The target was a PilZ domain-containing protein from an unclassified Pseudomonas. Its binding site ran across several strands and loops and onto a helix, mixing aromatic and aliphatic side chains with many arginines.

Target sequence: MREHERIVFRSIFRVKARLRGSSSLLGYVGDISDGGLKLICDAPIEPGSRFEIDVSMRDGEGKIHQASAEVICQWTRENPRTGHQESGVALEKISASFHALVQSIRAQRKARTEGDKAPSA

The starting binder, a minibinder of 70 residues: QEELIRLMRERFDKDNEFMEEEIAKGISEEGYRKAAREAAKDFNKKYGLSLTQEEFKDLHDKVSEELDRQ

Folding the sequences together gives this model.
Amino acid sequence: MREHERIVFRSIFRVKARLRGSSSLLGYVGDISDGGLKLICDAPIEPGSRFEIDVSMRDGEGKIHQASAEVICQWTRENPRTGHQESGVALEKISASFHALVQSIRAQRKARTEGDKAPSA
Amino acid sequence: QEELIRLMRERFDKDNEFMEEEIAKGISEEGYRKAAREAAKDFNKKYGLSLTQEEFKDLHDKVSEELDRQ
């Protein structure tokens, strides 16, 4: 159940993606799971395309978390509100750094939930 | 610092939507930096503050993380 639970970001600016070897921004990440992520880009990515990405996130304390992944594009669609292209990509190979990133996000959300428990009254 | 978090939470969606609209013209590091600078300027003006662009982005990231757990 929780293996591939999607983590959705309220702000697209939390997580950035770059093609391996590129200094330019490929796009942002709208959601992430142990199995993949949703990219938000200017250009459509052809389903079936295989590529390597570097993913970075600045946490609430300003620390940078980085990961890399080899992915295959599963689908692409245009967001009619923004005109951006959204692409779902799946991990093609095991990536320890990617799974560590996902686990760190889950741990941060879990710790904050324990501290912000809603009052019963 | 807790006051800054409260102020950012108050405006979070508005500032986020502004920055998303600004980058709809093209995704780039410079575009985000420019959008964040404009948002920080407006935030500073409204609350009488002098956050740098980087301080604004750090605060925005922190509040985004807090809101994501709700």
């Amino acid at each position: 159940m929780r293996e591939h639970e999607r983590i959705v970001f309220r702000s697209i600016f939390r997580v950035k993606a770059r093609l391996r070897g590129s200094s330019s921004l490929l796009g942002y990440v709208g959601d992430i799971s142990d199995g993949g992520l949703k990219l938000i880009c200017d250009a459509p990515i052809e389903p079936g395309s295989r590529f390597e990405i570097d993913v970075s996130m600045r946490d609430g304390e300003g620390k940078i978390h980085q990961a890399s992944a080899e992915v295959i594009c599963q689908w692409t669609r245009e967001n009619p509100r923004t005109g951006h292209q959204e692409s779902g990509v799946a991990l093609e190979k095991i990536s320890a750094s990617f799974h560590a990133l996902v686990q760190s996000i889950r741990a941060q959300r879990k710790a904050r939930t324990e501290g912000d428990k809603a009052p019963s009254a | 610092q807790e006051e800054l978090i409260r102020l950012m939470r108050e405006r979070f969606d508005k500032d986020n939507e502004f920055m998303e609209e600004e980058i709809a013209k093209g995704i780039s590091e410079e575009g985000y930096r420019k959008a964040a600078r404009e948002a920080a300027k407006d935030f500073n003006k409204k609350y009488g503050l002098s956050l740098t662009q980087e301080e604004f982005k750090d605060l925005h990231d922190k509040v985004s993380e807090e809101l994501d757990r709700q």

Every structure and binding outcome here was computed, and none was measured.

Initially, the binder's first helix lay along target residues Arg10 to Phe13, the following loop and second helix met the strands, and the third helix and tail faced target Arg14, Arg58, Arg109 and Arg112. Each round mutated the binder from the reference, the best design up to then.

## Round 1: Glu29Asp

As a variant of the starting design, Glu29Asp was predicted to be a stronger binder, and it became the reference. At the start of the second helix, aspartate kept the salt bridges that glutamate had made with target Lys16 and Arg18. A shorter side chain may hold those pairs with less flexibility, but the contacts alone did not explain the gain.

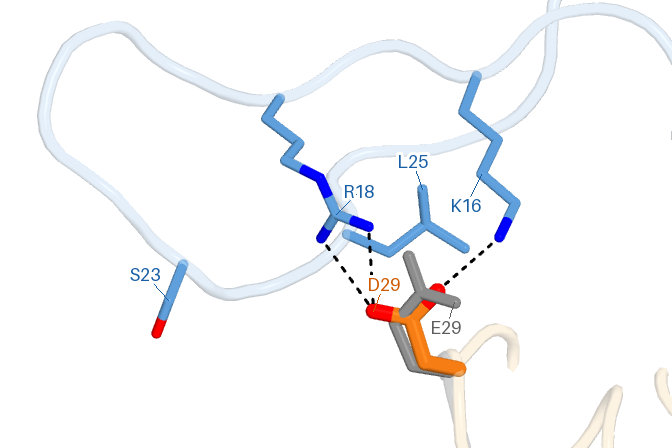
Glu29Asp near target Lys16 and Arg18, with the old side chain gray, the new one orange and target residues blue. Here and below, any dashes link polar atoms that lie close in one sampled model; a bond that most other predictions lack is treated as absent in the text.

## Round 2: Ile23Tyr and Ile27Ser

For Ile23Tyr with Ile27Ser, predicted binding was far weaker than that of the reference. In the first helix, tyrosine kept isoleucine's packing against target Phe13, Tyr28 and His84 and added contacts with target Ile12 and Ile40. In the loop, however, Ile27 had nestled among target Leu25, Tyr28, Cys41, Asp42 and His84, whereas serine only grazed Asp42. Binder Asp29 also lost its salt bridges. The vacated, largely hydrophobic patch seemed the likelier cause, although neither mutation was isolated.

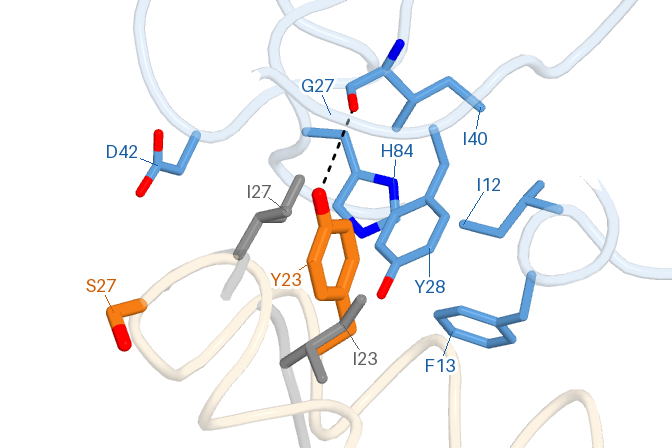
Ile23Tyr and Ile27Ser among target Phe13, Tyr28, Ile40, Asp42 and His84.

## Round 3: Asp15Tyr, Ile23Ala and Asp61Asn

Here Asp15Tyr, Ile23Ala and Asp61Asn raised predicted binding, and all were carried forward. Position 15 made no lasting contact as either residue, and position 61, in the third helix, only skimmed the target before and after. Ala23 gave up packing against target Tyr28 and His84 but still touched Phe13 and kept the backbone hydrogen bond to His84. Bulk at 23 thus appeared dispensable, though no single mutation could be credited.

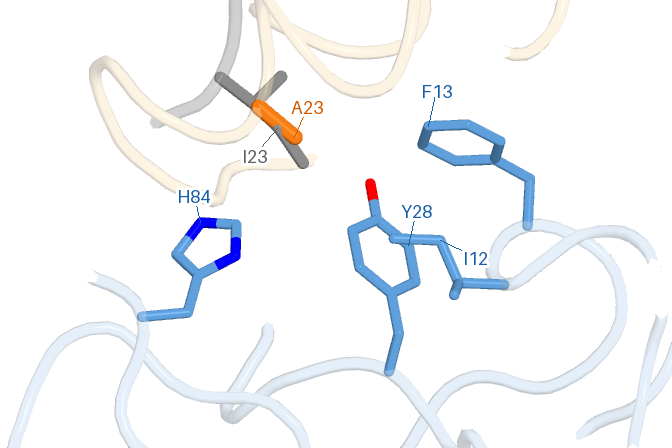
Ile23Ala beside target Phe13, Tyr28 and His84.

## Round 4: Lys14Pro and Arg69Pro

Predicted affinity following Lys14Pro and Arg69Pro turned out higher, making this the reference. Position 14, in the first helix, had no consistent contact either way. In the tail, Arg69 had lain against target Arg109 and Arg112; proline instead met target Val8 and made a backbone hydrogen bond to Arg109. Binder Gln70 gained a hydrogen bond to target Thr113, and binder Ile27 reached target Ile40. Removing positive charge beside arginines plausibly helped, but the two prolines were not tested separately.

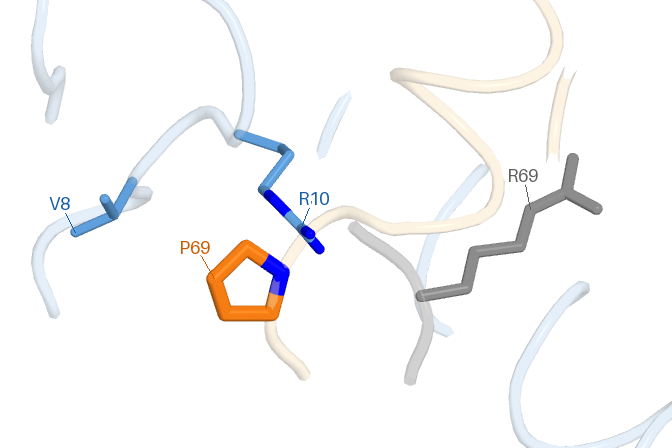
Arg69Pro near target Val8 and Arg10, with the old binder laid onto the new pose.

## Round 5: Tyr32Gly and Glu65Asp

Tyr32Gly with Glu65Asp seemed to hurt predicted binding badly. Tyr32, in the second helix, had covered target Phe13 and Lys16, which glycine could not do. Glu65, in the third helix, had linked target Arg14, Gly60, Gln108 and Arg112, while aspartate retained only the Arg14 salt bridge. Lost aromatic packing, a more flexible helix or the acid's shorter reach could each have contributed.

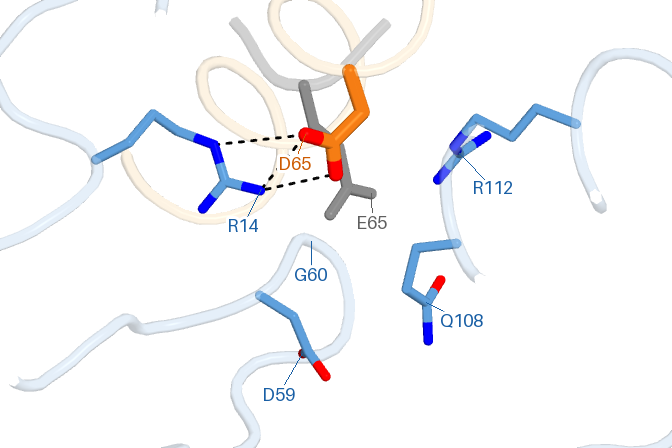
Glu65Asp with target Arg14, Gly60, Gln108 and Arg112.

## Round 6: Ile27Ala

With Ile27Ala on the binder, predicted binding was sharply down from the reference. Alanine lost the packing against target Leu25, Tyr28, Ile40, Cys41 and His84, and the backbone hydrogen bond to Asp42. Binder residues 23, 29 and 32 shed contacts too. Since this mutation stood alone, it suggested that isoleucine's branched hydrocarbon anchored this whole end of the interface.

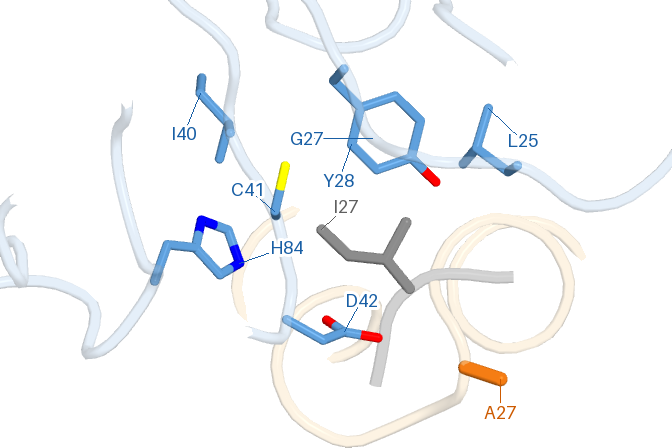
Ile27Ala among target Leu25, Tyr28, Ile40, Cys41, Asp42 and His84.

## Round 7: Asn61His, Glu65Asn and Gln70Tyr

The variant carrying Asn61His, Glu65Asn and Gln70Tyr was predicted to be a weaker binder than the reference. His61 kept asparagine's contact with target Arg14 and reached Arg58. Asn65 hydrogen-bonded to target Arg14 and Gln108 but could not form a salt bridge, and the terminal Tyr70 rested against target Thr113 without glutamine's hydrogen bond. The added packing apparently did not repay the lost polar interactions.

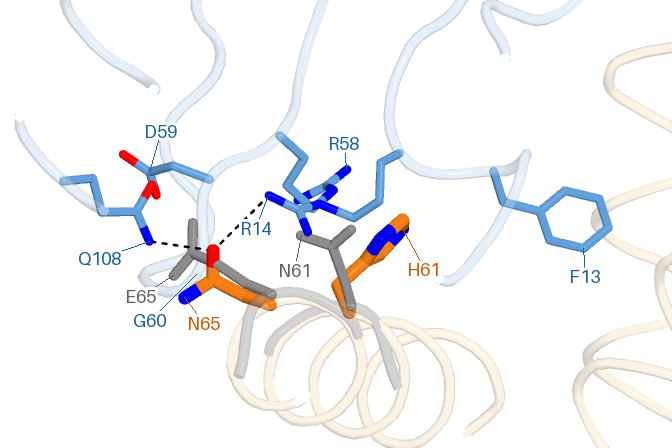
Glu65Asn and Asn61His near target Arg14, Arg58, Gly60 and Gln108.

## Round 8: Asp58Glu and Glu65Leu

For Asp58Glu with Glu65Leu, modelled binding was weaker than that of the reference. Position 58, in the third helix, paired with target Arg58 as either acid. Leucine preserved packing against target Arg14 and Gln108 but lost the Arg14 salt bridge and the hydrogen bond to the Gly60 backbone. This hinted that glutamate's carboxylate mattered beyond the space it filled.

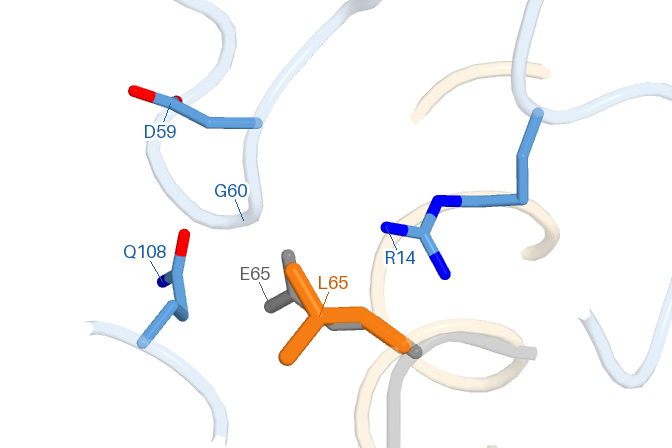
Glu65Leu with target Arg14, Gly60 and Gln108.

## Round 9: Gly26Ser, Asp68Glu and Pro69Tyr

Here Gly26Ser, Asp68Glu and Pro69Tyr greatly lowered predicted binding. Loop position 26 remained on the fringe of target Asp42. In the tail, Glu68 kept aspartate's salt bridges to target Arg14 and Arg109 but lost the backbone hydrogen bond to Arg112. Tyr69 abandoned target Val8 for Gln108, Arg109 and Arg112. The contacts did not readily explain so large a drop; replacing glycine and proline may have disturbed the backbone.

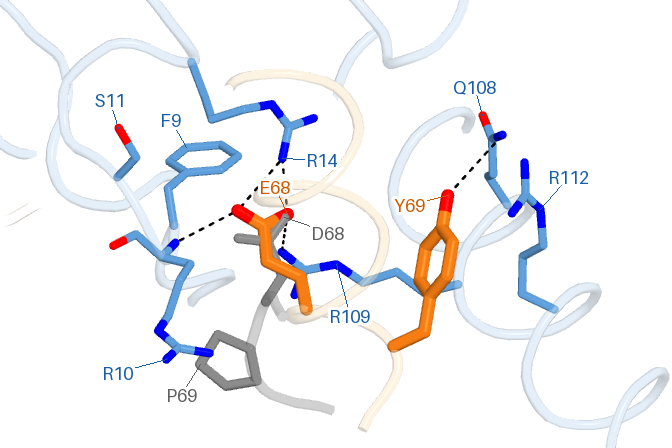
Asp68Glu and Pro69Tyr near target Arg10, Arg14, Gln108, Arg109 and Arg112.

## Round 10: Asn61Thr

Predicted affinity following Asn61Thr turned out essentially unchanged, and the reference stayed. Threonine touched target Asp59 instead of Arg14, while binder Lys62 and Ser64 lost their packing against target Gly60 and Arg14, respectively. These contacts therefore looked peripheral, with either small polar residue serving at 61.

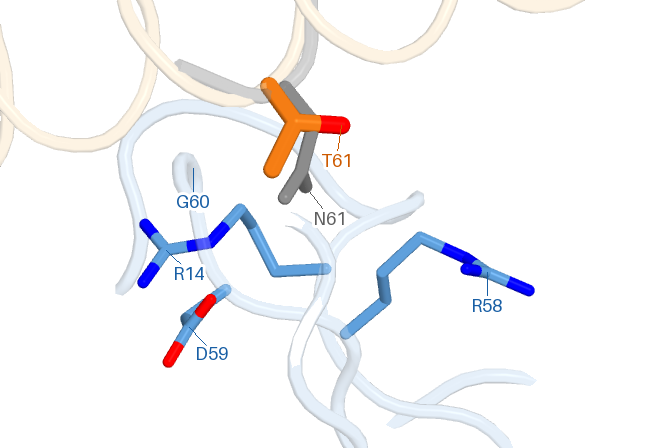
Asn61Thr near target Arg14, Arg58 and Asp59.

## Round 11: Glu20Gln

Glu20Gln seemed not to matter for predicted binding and was not adopted. From the first helix, glutamine lay against target Ile12 and Phe13 just as glutamate had. These neighbors are nonpolar, so the side chain's shape probably counted for more than its charge.

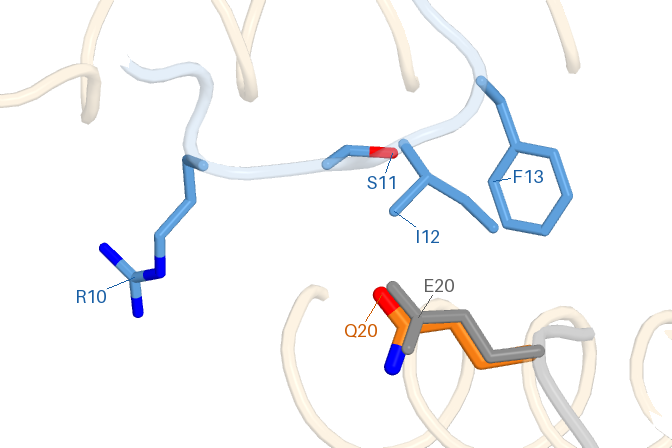
Glu20Gln beside target Ile12 and Phe13.

## Round 12: Asn61Tyr, Glu65His and Asp68Ile

With Asn61Tyr, Glu65His and Asp68Ile, predicted binding was far below the reference. Tyr61 added contact with target Arg58, and His65 hydrogen-bonded to target Arg14 and Gln108. Ile68, though, merely brushed target Arg10, losing aspartate's hydrogen bond to that backbone and its salt bridges to Arg14 and Arg109. With both acids gone, these arginines lacked their countercharges, a likely cause of the fall.

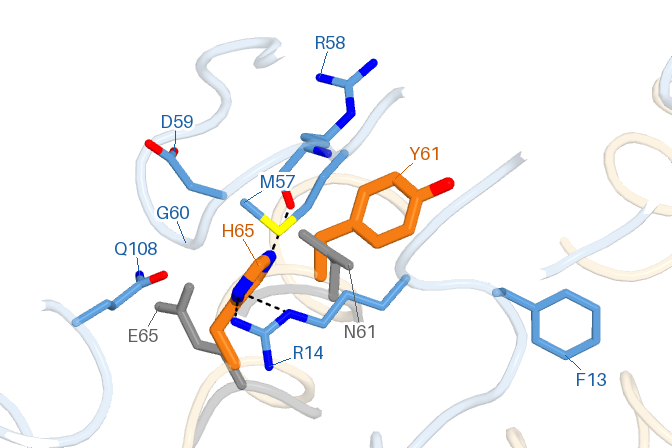
Glu65His and Asn61Tyr near target Arg14, Arg58, Asp59 and Gln108.

## Round 13: Asn16Asp

As a variant of the reference, Asn16Asp was predicted to be a far weaker binder. In the first helix, asparagine had hydrogen-bonded to target Ser11; aspartate paired with target Arg10 instead, and the pose shifted. Binder Glu20 came away from target Ile12 and Phe13, and binder Ile27 from target Ile40. The neutral amide, which can donate a hydrogen bond as a carboxylate cannot, probably kept the helix in register.

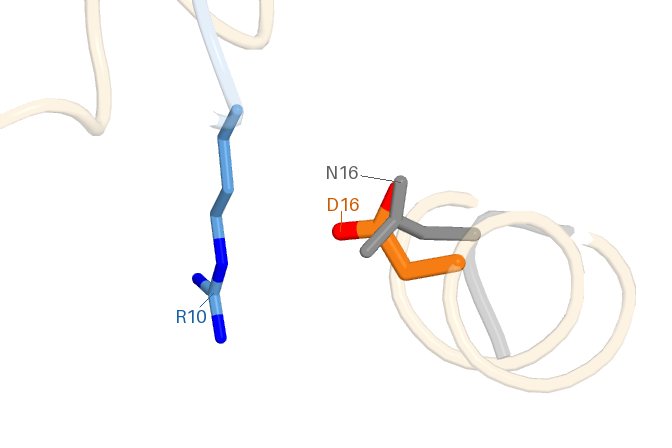
Asn16Asp near target Arg10, with the old binder laid onto the new pose.

## Round 14: Asp29Phe and Pro69Asp

For Asp29Phe with Pro69Asp, predicted binding was much weaker than that of the reference. The binder could not be placed reliably, leaving no new contacts to interpret. Phenylalanine could not have kept the salt bridges to target Lys16 and Arg18, and aspartate would be a poor match for proline's nonpolar neighbor, target Val8. Either might have been responsible.

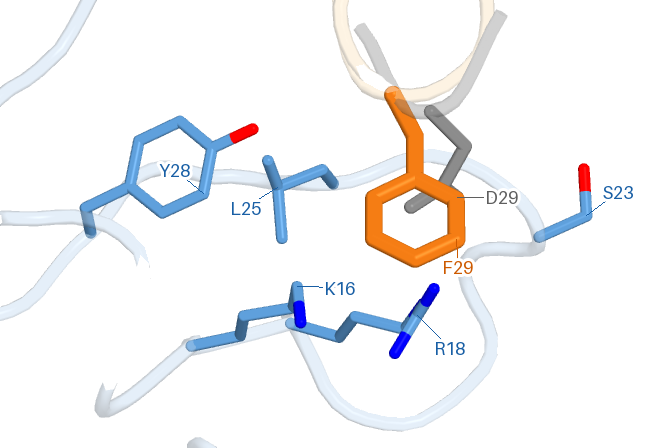
Asp29Phe near target Lys16, Arg18, Leu25 and Tyr28.

## Round 15: Glu20Ile, Glu65Ala and Leu67Phe

Here Glu20Ile, Glu65Ala and Leu67Phe lowered predicted binding steeply. Ile20 held target Phe13 but lost Ile12, and Phe67, in the third helix, leaned on target Arg10 as leucine had. Ala65 still touched target Arg14 but lost glutamate's salt bridge and hydrogen bonds. That was the most conspicuous loss, though its share of the drop remained uncertain.

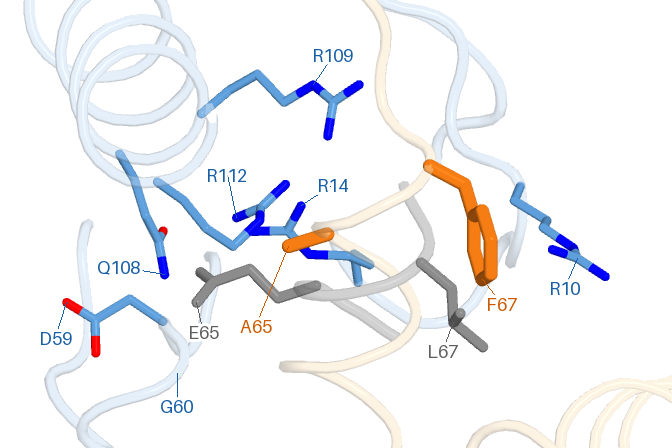
Glu65Ala and Leu67Phe near target Arg10, Arg14, Gly60 and Gln108.

## Round 16: Phe12Met and Asp68Tyr

Predicted affinity following Phe12Met and Asp68Tyr turned out far lower. Phe12, in the first helix, had rested against target Arg10, while methionine found no regular partner. Tyr68 touched target Arg10 but formed none of aspartate's salt bridges or hydrogen bonds. An aromatic ring seemed a poor substitute for an acid among these arginines, although losing Phe12 may also have been costly.

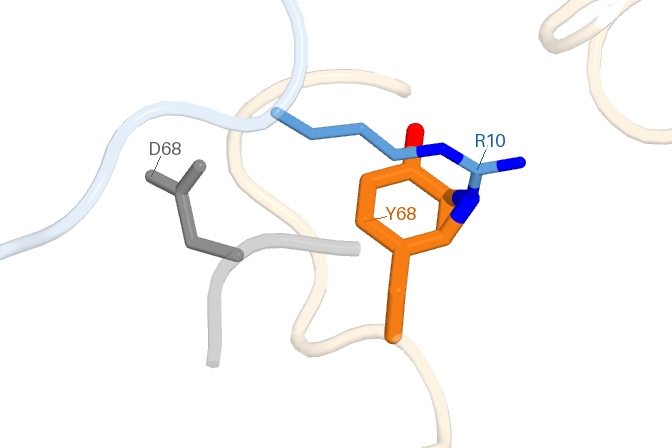
Asp68Tyr near target Arg10, with the old binder laid onto the new pose.

## Round 17: Ser28Ile and Asp68Asn

Ser28Ile with Asp68Asn seemed to hurt predicted binding severely, and no trustworthy placement emerged. In the loop, Ser28 had only skirted target Leu25 and Tyr28. Asparagine preserved aspartate's size but removed the charge that paired with target Arg14 and Arg109. That was a plausible cause, but so was a bulky residue distorting the loop beside binder Ile27.

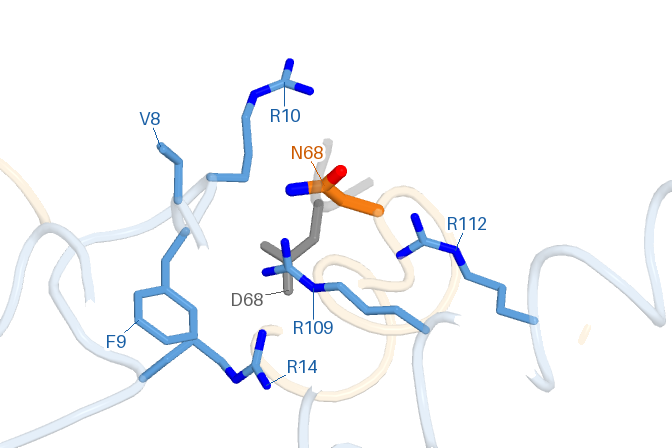
Asp68Asn near target Arg10, Arg14 and Arg109, with the variant laid onto the earlier design's pose.

## Round 18: Ile27Pro

With Ile27Pro, predicted binding was well down from the reference, a large loss. Like serine and alanine, proline left the patch around target Leu25, Tyr28 and Ile40 uncovered and scarcely reached Asp42. Binder Ser28 gained backbone hydrogen bonds to target Tyr28 and Asp42, evidently without compensating. Being nonpolar seemed insufficient without isoleucine's reach and shape.

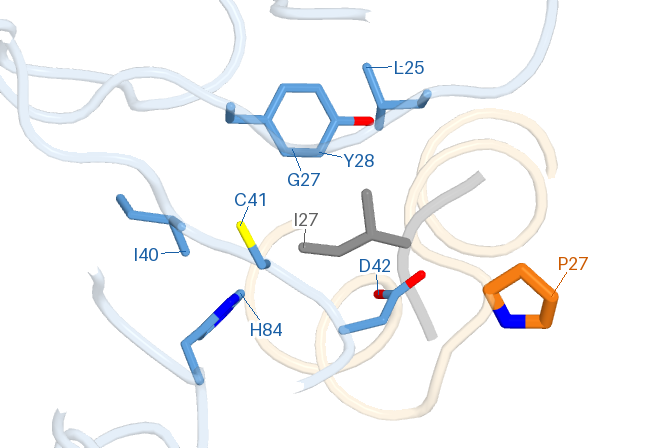
Ile27Pro among target Leu25, Tyr28, Ile40, Asp42 and His84.

## Round 19: Glu20Gln, Asp68Glu and Pro69Ala

The variant with Glu20Gln, Asp68Glu and Pro69Ala was predicted to be a weaker binder than the reference. Gln20 kept its contacts and had been neutral alone, which pointed toward the tail. Glu68 again retained the salt bridges but lost the backbone hydrogen bond to target Arg112. Ala69 left target Val8 for Arg112 and Thr113, and binder Gln70 lost its hydrogen bond to Thr113. Despite new salt bridges from binder Glu65 and Glu66 to target Arg112, the rearranged tail apparently fitted less well.

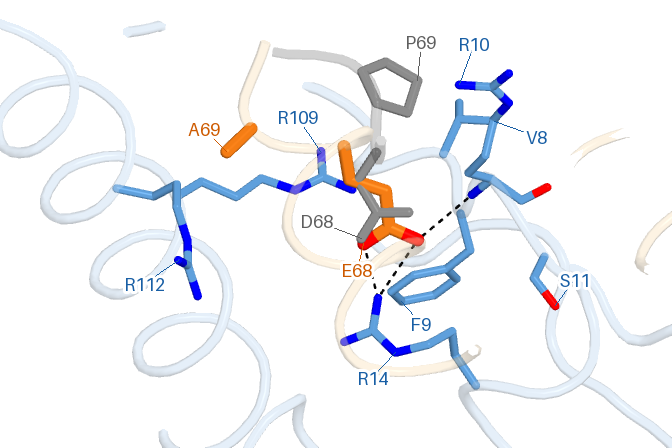
Asp68Glu and Pro69Ala near target Val8, Arg14, Arg109 and Arg112.

## The resulting design

The best design was the round 4 reference, carrying Lys14Pro, Asp15Tyr, Ile23Ala, Glu29Asp, Asp61Asn and Arg69Pro. Its interface was confidently modelled, and it was predicted to bind far better than the start.

Final sequence: QEELIRLMRERFDPYNEFMEEEAAKGISDEGYRKAAREAAKDFNKKYGLSLTQEEFKDLHNKVSEELDPQ

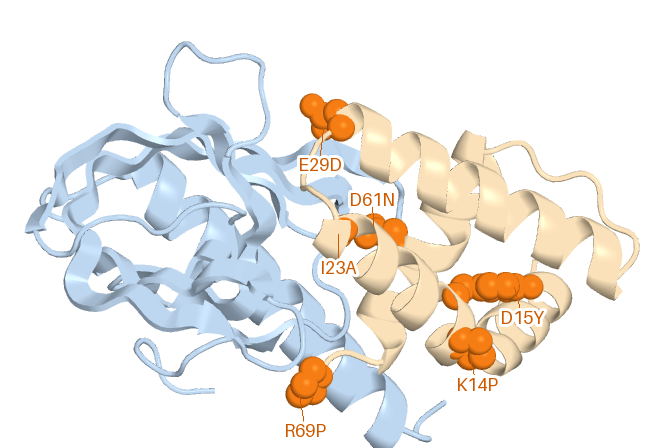
The whole final complex, with the target pale blue, the binder pale orange and side chains that differ from the start as orange spheres.

The predictions favored a hydrophobic anchor combined with precisely placed polar groups. Single mutations gave the firmest evidence: isoleucine at binder position 27 for the patch around target Leu25, Tyr28 and Ile40, neutral asparagine at 16 for target Ser11, and aspartate over glutamate at 29 for target Lys16 and Arg18.

Combined mutations supported, less directly, binder Glu65 and Asp68 for the basic surface around target Arg14 and Arg109, binder Tyr32 against target Phe13, and binder Pro69 beside target Val8. Position 20 tolerated glutamine, position 61 threonine, and position 23 did not need bulk.

The predictions argued against shrinking the anchor, putting an acid at 16, neutralizing or resizing the acids at 65 and 68, and probably restoring positive charge at 69. Even on this arginine-rich site, a new salt bridge was no benefit when it came with a shifted helix or tail.